# A nanobody against Coenzyme PQQ synthesis D

The target was Coenzyme PQQ synthesis D from Thermoanaerobacter, possibly a single domain of it.

Target sequence: MEYQIKKDVFIRHEKDLPGENVFIFGGSTEQMYQASKEVYEVIEGIKKGMTIEEIVTELSKVYTNSSEQEIFSGVQEVIKFLIEAGVVETK

Starting nanobody, numbered sequentially along the chain: QVQLVESVGGLVQPGDSLRLSCAASGPNADFKSYAWFRQVPGKEREFVSHIIRFDITSYADSVEGRFTISRDSAKRTVYLQMNTLAPEDTAAYYCAANYRDSPRSPYADYVDSWGQGTLVTVSS

Co-folded model of the target and the binder:
Amino acid sequence: MEYQIKKDVFIRHEKDLPGENVFIFGGSTEQMYQASKEVYEVIEGIKKGMTIEEIVTELSKVYTNSSEQEIFSGVQEVIKFLIEAGVVETK
Amino acid sequence: QVQLVESVGGLVQPGDSLRLSCAASGPNADFKSYAWFRQVPGKEREFVSHIIRFDITSYADSVEGRFTISRDSAKRTVYLQMNTLAPEDTAAYYCAANYRDSPRSPYADYVDSWGQGTLVTVSS
Repeated sequence: MEYQIKKDVFIRHEKDLPGENVFIFGGSTEQMYQASKEVYEVIEGIKKGMTIEEIVTELSKVYTNSSEQEIFSGVQEVIKFLIEAGVVETK
Repeated sequence: QVQLVESVGGLVQPGDSLRLSCAASGPNADFKSYAWFRQVPGKEREFVSHIIRFDITSYADSVEGRFTISRDSAKRTVYLQMNTLAPEDTAAYYCAANYRDSPRSPYADYVDSWGQGTLVTVSS
């Protein structure tokens, strides 16, 4: 299953700021969201055209204290939220 | 019965900071999302901030950049860090919790559980 960021959505990652430094604007809820790096990493994978399985594989190299199944479940839930917020859509 | 208990608020000067906390206890205290609302006497409760799964947050325009919502799921506690306080921030602050989460900020009528409220006064 493939996903993409909706056309009118803007995402900024303020790498120089601590904490929740990812800002998401332009979704259907008309709210600006602030999120952490973990959510941004899923978004970056989607932007690169990666499948969920590819995203999970890459995150498993970074988050070695979590099982692959835990990472997969988390990625699915992030994508579900992003779809509900009108940020992400299925291709 | 589930209970939400806010910390004591306070009287502060303009420009000060204050941190509120709200702890959930009792049966069925496993809420999925938390919010803060505030109420000036004579007005409706207004949305302040919302935290949902994965600690994604959103804020009312009037507090964005000044207030930060966070939580500690192990303690069943939500926090509101209020920086650069101004007299217009004077209100009763209410902790709110829901068993479901949604990207949209909640309306007051759809909150599953409320705290008792705590007063924050910023002198003018």

All structures and binding outcomes here were computed, and none was measured.

## The CDR2 and CDR3 loops

The first candidate carried T57S, removing a methyl group from the binder's CDR2. T57 had no assignable contacts, because the starting design could not be placed reliably on the target. The variant was predicted to bind about as well as this parent. Its placement was equally uncertain, and the substitution was not kept.

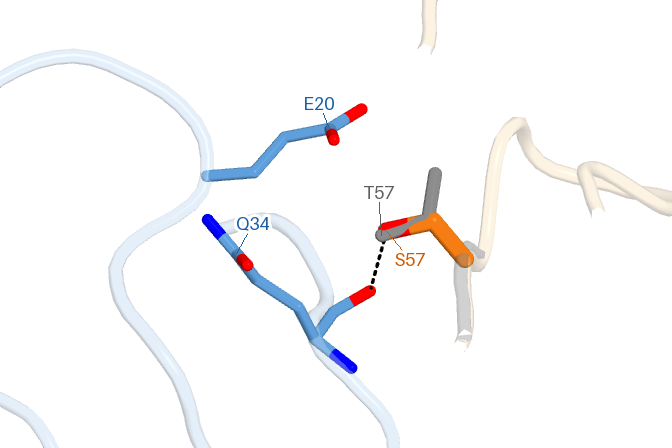
T57S near target E20 and Q34, with the old side chain in gray, the new one in orange and target residues in blue. Only one of the repeated predictions is pictured each time, with dashes for its possible hydrogen bonds; only those that persist from model to model count as bonds in the text.

P103E replaced a CDR3 proline, also without known partners, with an acid. Binding was expected to decrease relative to the parent. No dependable pose emerged, so the loss of proline's rigidity could not be separated from the added charge.

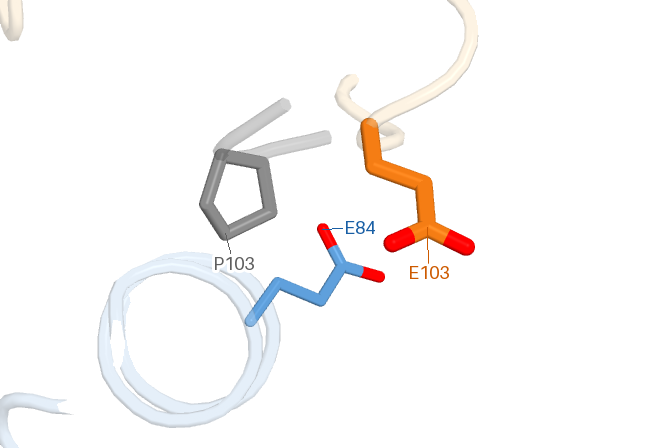
P103E near target E84, with the old binder laid onto the new pose.

The next candidate combined D55N and T57S in CDR2 with R104L in CDR3, all at positions with unresolved contacts. Compared with the parent, it produced looser predicted binding. An acid and a base had both been neutralized, but there was no trustworthy interface to explain the decline.

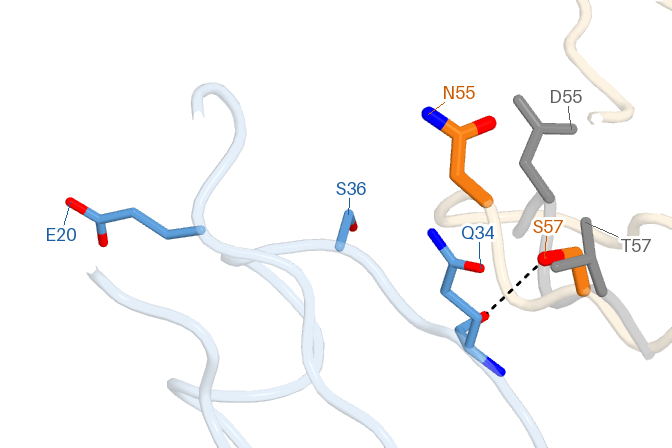
T57S and D55N with target E20, Q34 and S36.

F54D, P103F and S105Y exchanged a CDR2 aromatic for an acid and put two aromatics into CDR3. None of the old residues had an established partner. Grafting these onto the parent loosened its modelled grip, and the new rings found no reliable seat.

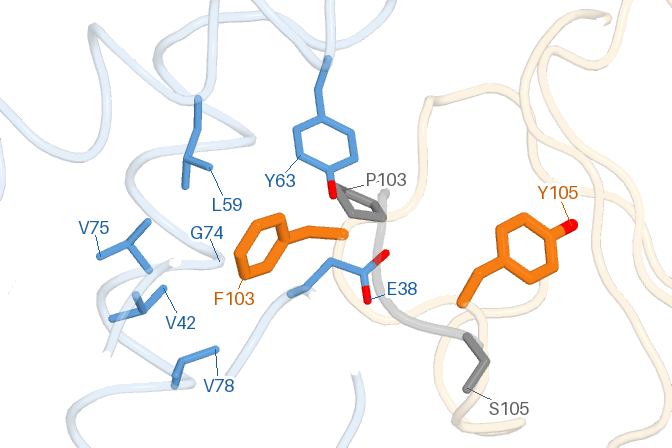
P103F and S105Y near target residues including Y63, G74 and V78, with the old binder laid onto the new pose.

R53D, D55Y and P103K rearranged the charges on both loops, again where the original contacts were unknown. This candidate was predicted to be a worse binder than the parent. Its orientation remained doubtful, and no single substitution could be blamed.

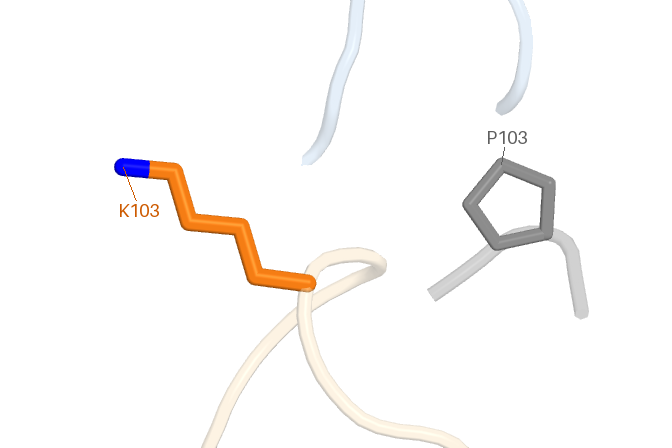
P103K, with the old binder laid onto the new pose and no target residue close enough to draw.

R53N, I56V and R104Q swapped two arginines for amides and shortened a CDR2 isoleucine, none with defined contacts. Binding was expected to fall below the parent's. Losing positive charge may have mattered against this acid-rich target, but no pose supported that inference.

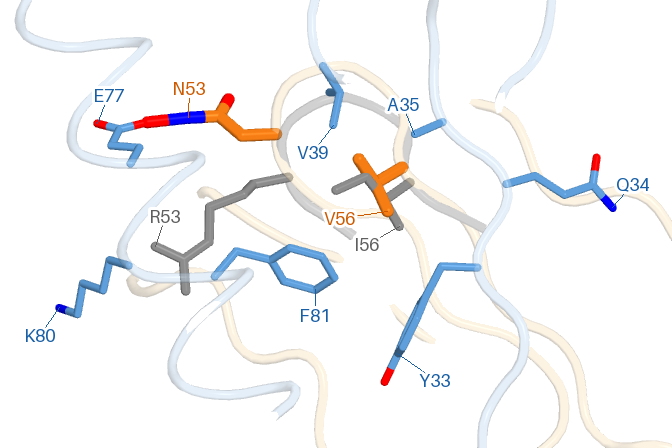
I56V and R53N with target residues including Y33, V39, E77 and F81.

## The CDR2 segment from I52 to S58

I52F, F54V and I56L reshaped three hydrophobic side chains whose partners were undetermined. Together they gave looser computed binding than the parent. Keeping these positions nonpolar while changing their shapes did not settle the docking.

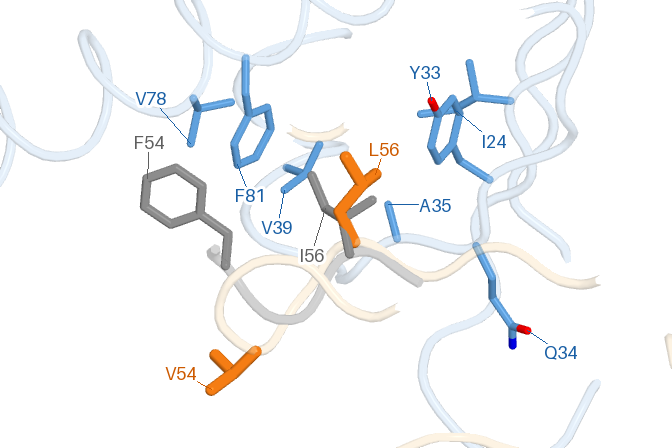
I56L and F54V with target residues including Y33, V39, V78 and F81.

F54Q, D55E and T57K put long polar side chains on the same loop, where the old residues had no known contacts. The set weakened the parent's predicted hold on the target. The complex stayed too uncertain to show why.

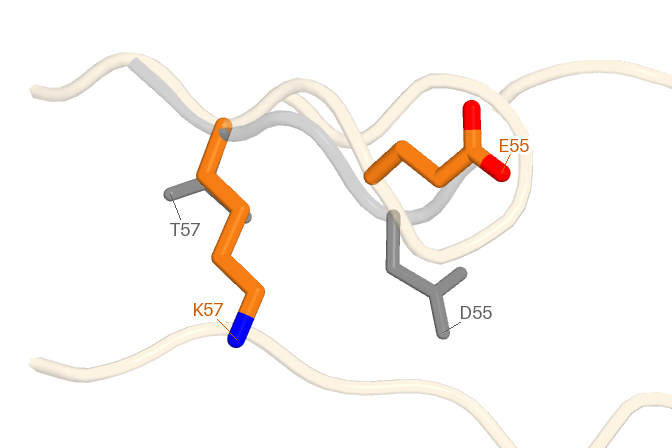
T57K and D55E, with the old binder laid onto the new pose and no target residue within drawing range.

S58Y in CDR2 came with P103L and R104L in CDR3, adding hydrophobic bulk at three sites with unassigned contacts. The candidate was modelled as a poorer binder than the parent, still without a credible pose. The starting design remained the parent.

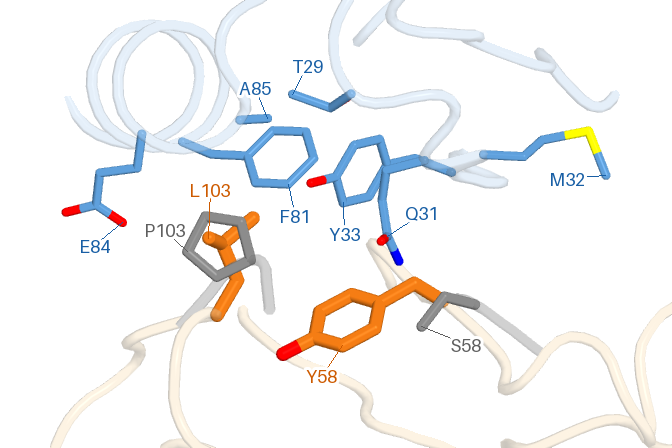
P103L and S58Y with target residues including Q31, Y33, F81 and E84.

F54V, T57S and S58N shrank two CDR2 side chains and turned a serine into an amide. The old residues again had no established contacts. Binding was expected to increase, and this candidate became the parent.

A well-defined pose now appeared. Binder V54 rested against V78 on a target helix, S57 made a backbone-to-backbone hydrogen bond with Q34 on a target strand, and N58 grazed target Q31 and M32. A compact valine may have let the loop reach the helix while pairing with the strand. However, T57S alone had been neutral, F54V had featured in a weaker candidate, and S58N was never isolated, so the credit went to the combination.

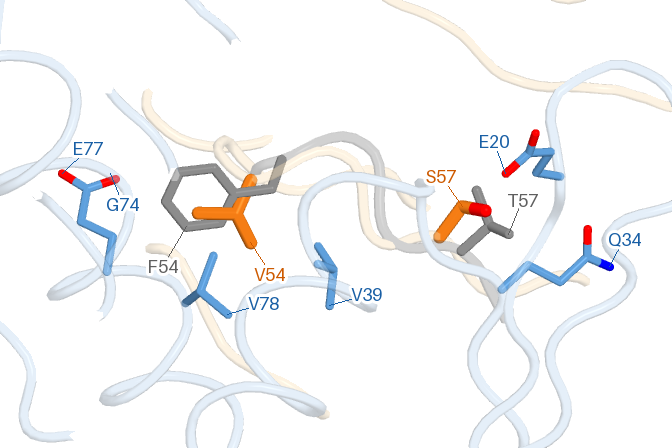
F54V and T57S with target residues including Q34, G74, E77 and V78.

## CDR3 and the target helix

D101L replaced a CDR3 aspartate that lay close to the like-charged target E77. Predicted binding was equivalent to the parent's, and the substitution was dropped. L101 lay against target E77 and F81. Any relief from repulsion may have been offset by crowding a bulky nonpolar group against the glutamate.

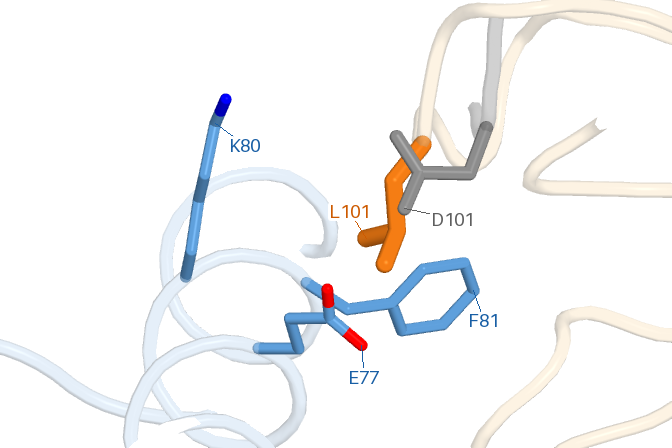
D101L with target E77, K80 and F81.

D101S put a small hydroxyl side chain in place of the same aspartate beside target E77. It greatly improved the modelled grip and was carried into the new parent. S101 made only light contact with target E77, F81 and E84. Since leucine had also removed the charge without a gain, the likely lesson was that this site suited a residue that was small and polar as well as neutral.

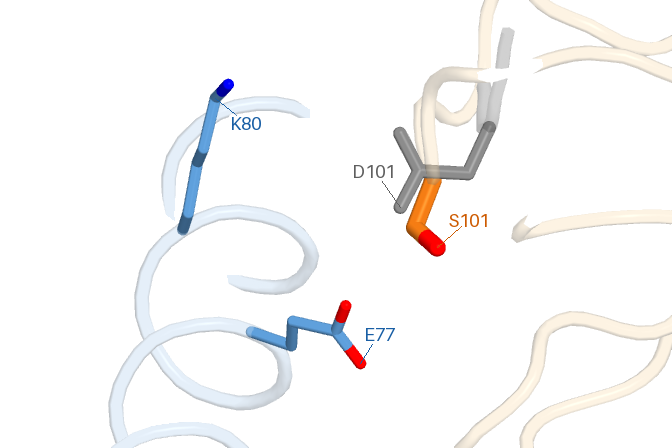
D101S with target E77 and K80.

R104L removed a CDR3 arginine that had no persistent contact with the target. The variant was predicted to be a far worse binder than the parent. L104 had no lasting contact either, so the interface did not explain the loss. An indirect effect on the loop, dependent on the surrounding sequence, was possible.

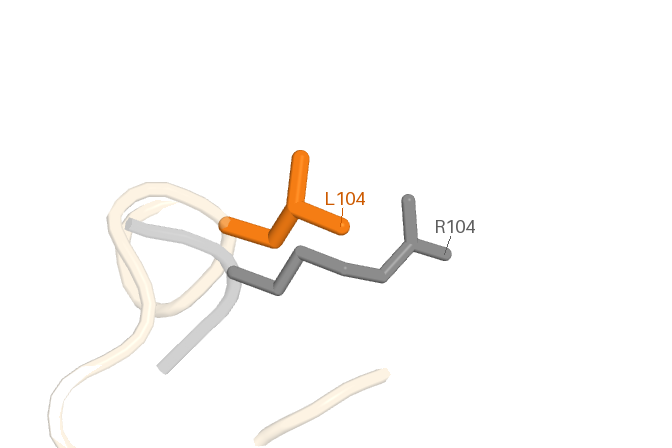
R104L, with no target residue near enough to be drawn.

## The strand pairing and the neighboring CDR3 loop

V54A, D55G and S57T altered the CDR2 contact surface. Binder V54 had nestled against target G74, E77 and V78, while D55 and S57 made backbone hydrogen bonds with target S36 and Q34, respectively. Binding was expected to drop sharply relative to the parent.

Both backbone bonds survived, and T57 added a hydrogen bond to target E20. A54, however, lost the helix contacts and only brushed target V39. Poorer packing and a more flexible glycine-containing loop were plausible causes, though neither was isolated.

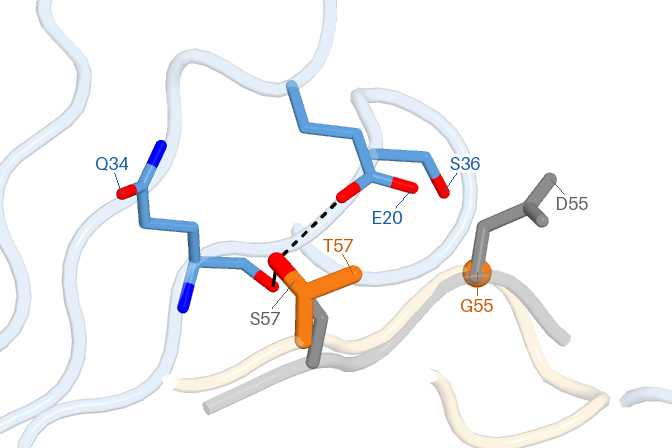
D55G and S57T with target E20, Q34 and S36.

S105P constrained the CDR3 backbone at a serine that had not touched the target consistently. It produced about the same predicted binding as the parent and was not retained. P105 leaned on target Q31, and binder S57 gained a hydrogen bond to the backbone of target Q34. These additions evidently brought no net benefit.

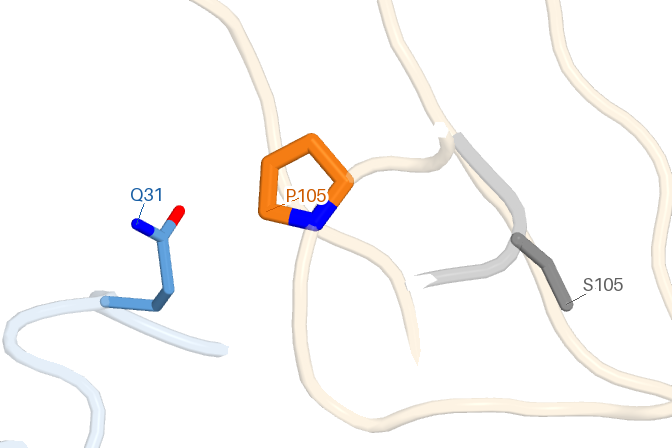
S105P near target Q31, with the old binder laid onto the new pose.

S102R replaced a CDR3 serine that was hydrogen-bonded to target E84. Adding it to the parent loosened the predicted grip. R102 formed no salt bridge with E84 and merely skimmed target F81. Elsewhere, binder E64 settled against target M32 and binder S105 hydrogen-bonded to target Q31, while binder V54 lost contact with target G74. In this background, the long arginine may have shifted the binder without replacing the serine's bond.

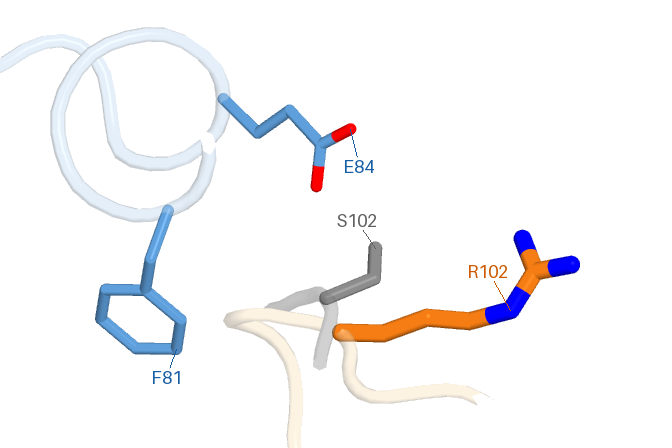
S102R with target F81 and E84.

I52Y, Y59V and R100L changed both loops. Binder I52 had packed against target F81, Y59 had lain against target Q34, and R100 had sat near the like-charged target K80. The candidate was computed to be a much worse binder than the parent, and it could no longer be placed reliably. Disturbing two packing contacts may have outweighed any relief of repulsion, but the three effects could not be separated.

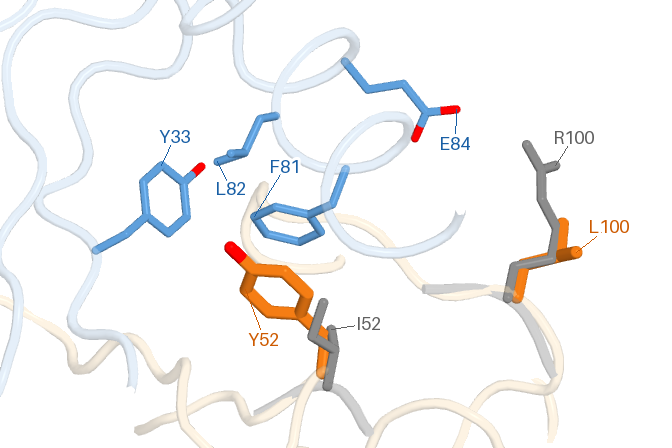
R100L and I52Y with target Y33, F81, L82 and E84, the variant laid onto the earlier design's pose.

D55N, S102R and R104L were combined in one candidate. In the parent, D55 had bonded backbone to backbone with target S36, S102 had hydrogen-bonded to target E84, and R104 had no stable partner. Binding was expected to increase, and all three substitutions were kept.

N55 preserved the backbone bond, R102 lightly touched target F81 and E84, and L104 still had no regular contact. Binder S101 now packed against target E77. Neutralizing D55 may have suited the acidic target, and R102 may have made up for the charge lost at 104. Yet S102R and R104L had each been harmful alone, and D55N was never tried singly, so the contacts did not fully explain the gain.

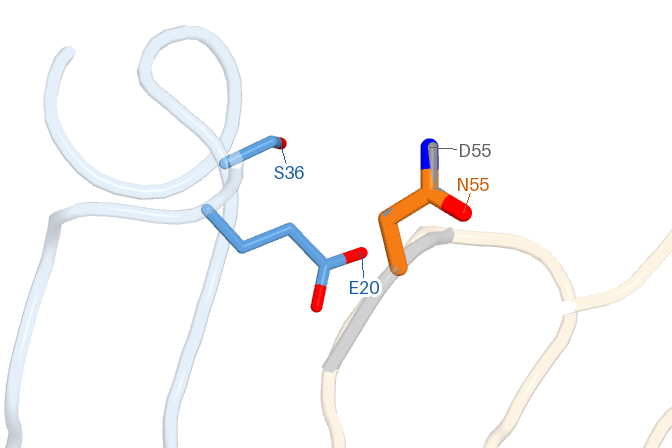
D55N with target E20 and S36.

## What the predictions favored on this target

That candidate was the best overall, carrying F54V, D55N, T57S, S58N, D101S, S102R and R104L. It was predicted to bind far better than the start, with a confidently modelled interface.

Final sequence: QVQLVESVGGLVQPGDSLRLSCAASGPNADFKSYAWFRQVPGKEREFVSHIIRVNISNYADSVEGRFTISRDSAKRTVYLQMNTLAPEDTAAYYCAANYRSRPLSPYADYVDSWGQGTLVTVSS

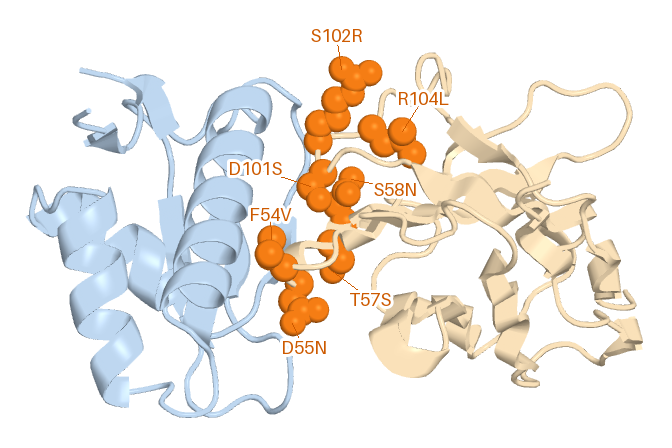
The whole final complex, with the target in pale blue, the binder in pale orange and side chains that differ from the start as orange spheres.

The predictions favored a CDR2 that paired with the target's strand edge and packed against its helices. The backbones of binder N55 and S57 bonded to target S36 and Q34. Binder N58 hydrogen-bonded to target Q31 and lay against Y33, while binder Y59 covered target Q34. Branched aliphatic side chains supplied much of the packing: I52 on target F81, V54 on G74, E77 and V78, and I56 on Y33, V39 and F81.

Target E77 was best served by a positive charge and a small polar group, with a salt bridge from binder R53 and a hydrogen bond from S101. Binder P103 fitted against target T29, F81, E84 and A85. Of these positions, 101 had the clearest support from single substitutions.

The predictions argued against an acid beside target E77, and leucine there offered no gain. They also disfavored the combinations that shrank binder V54 or enlarged I52, and either S102R or R104L alone. Extra contacts did not guarantee better modelled binding, and the changes at 102 and 104 were favored only together and alongside D55N.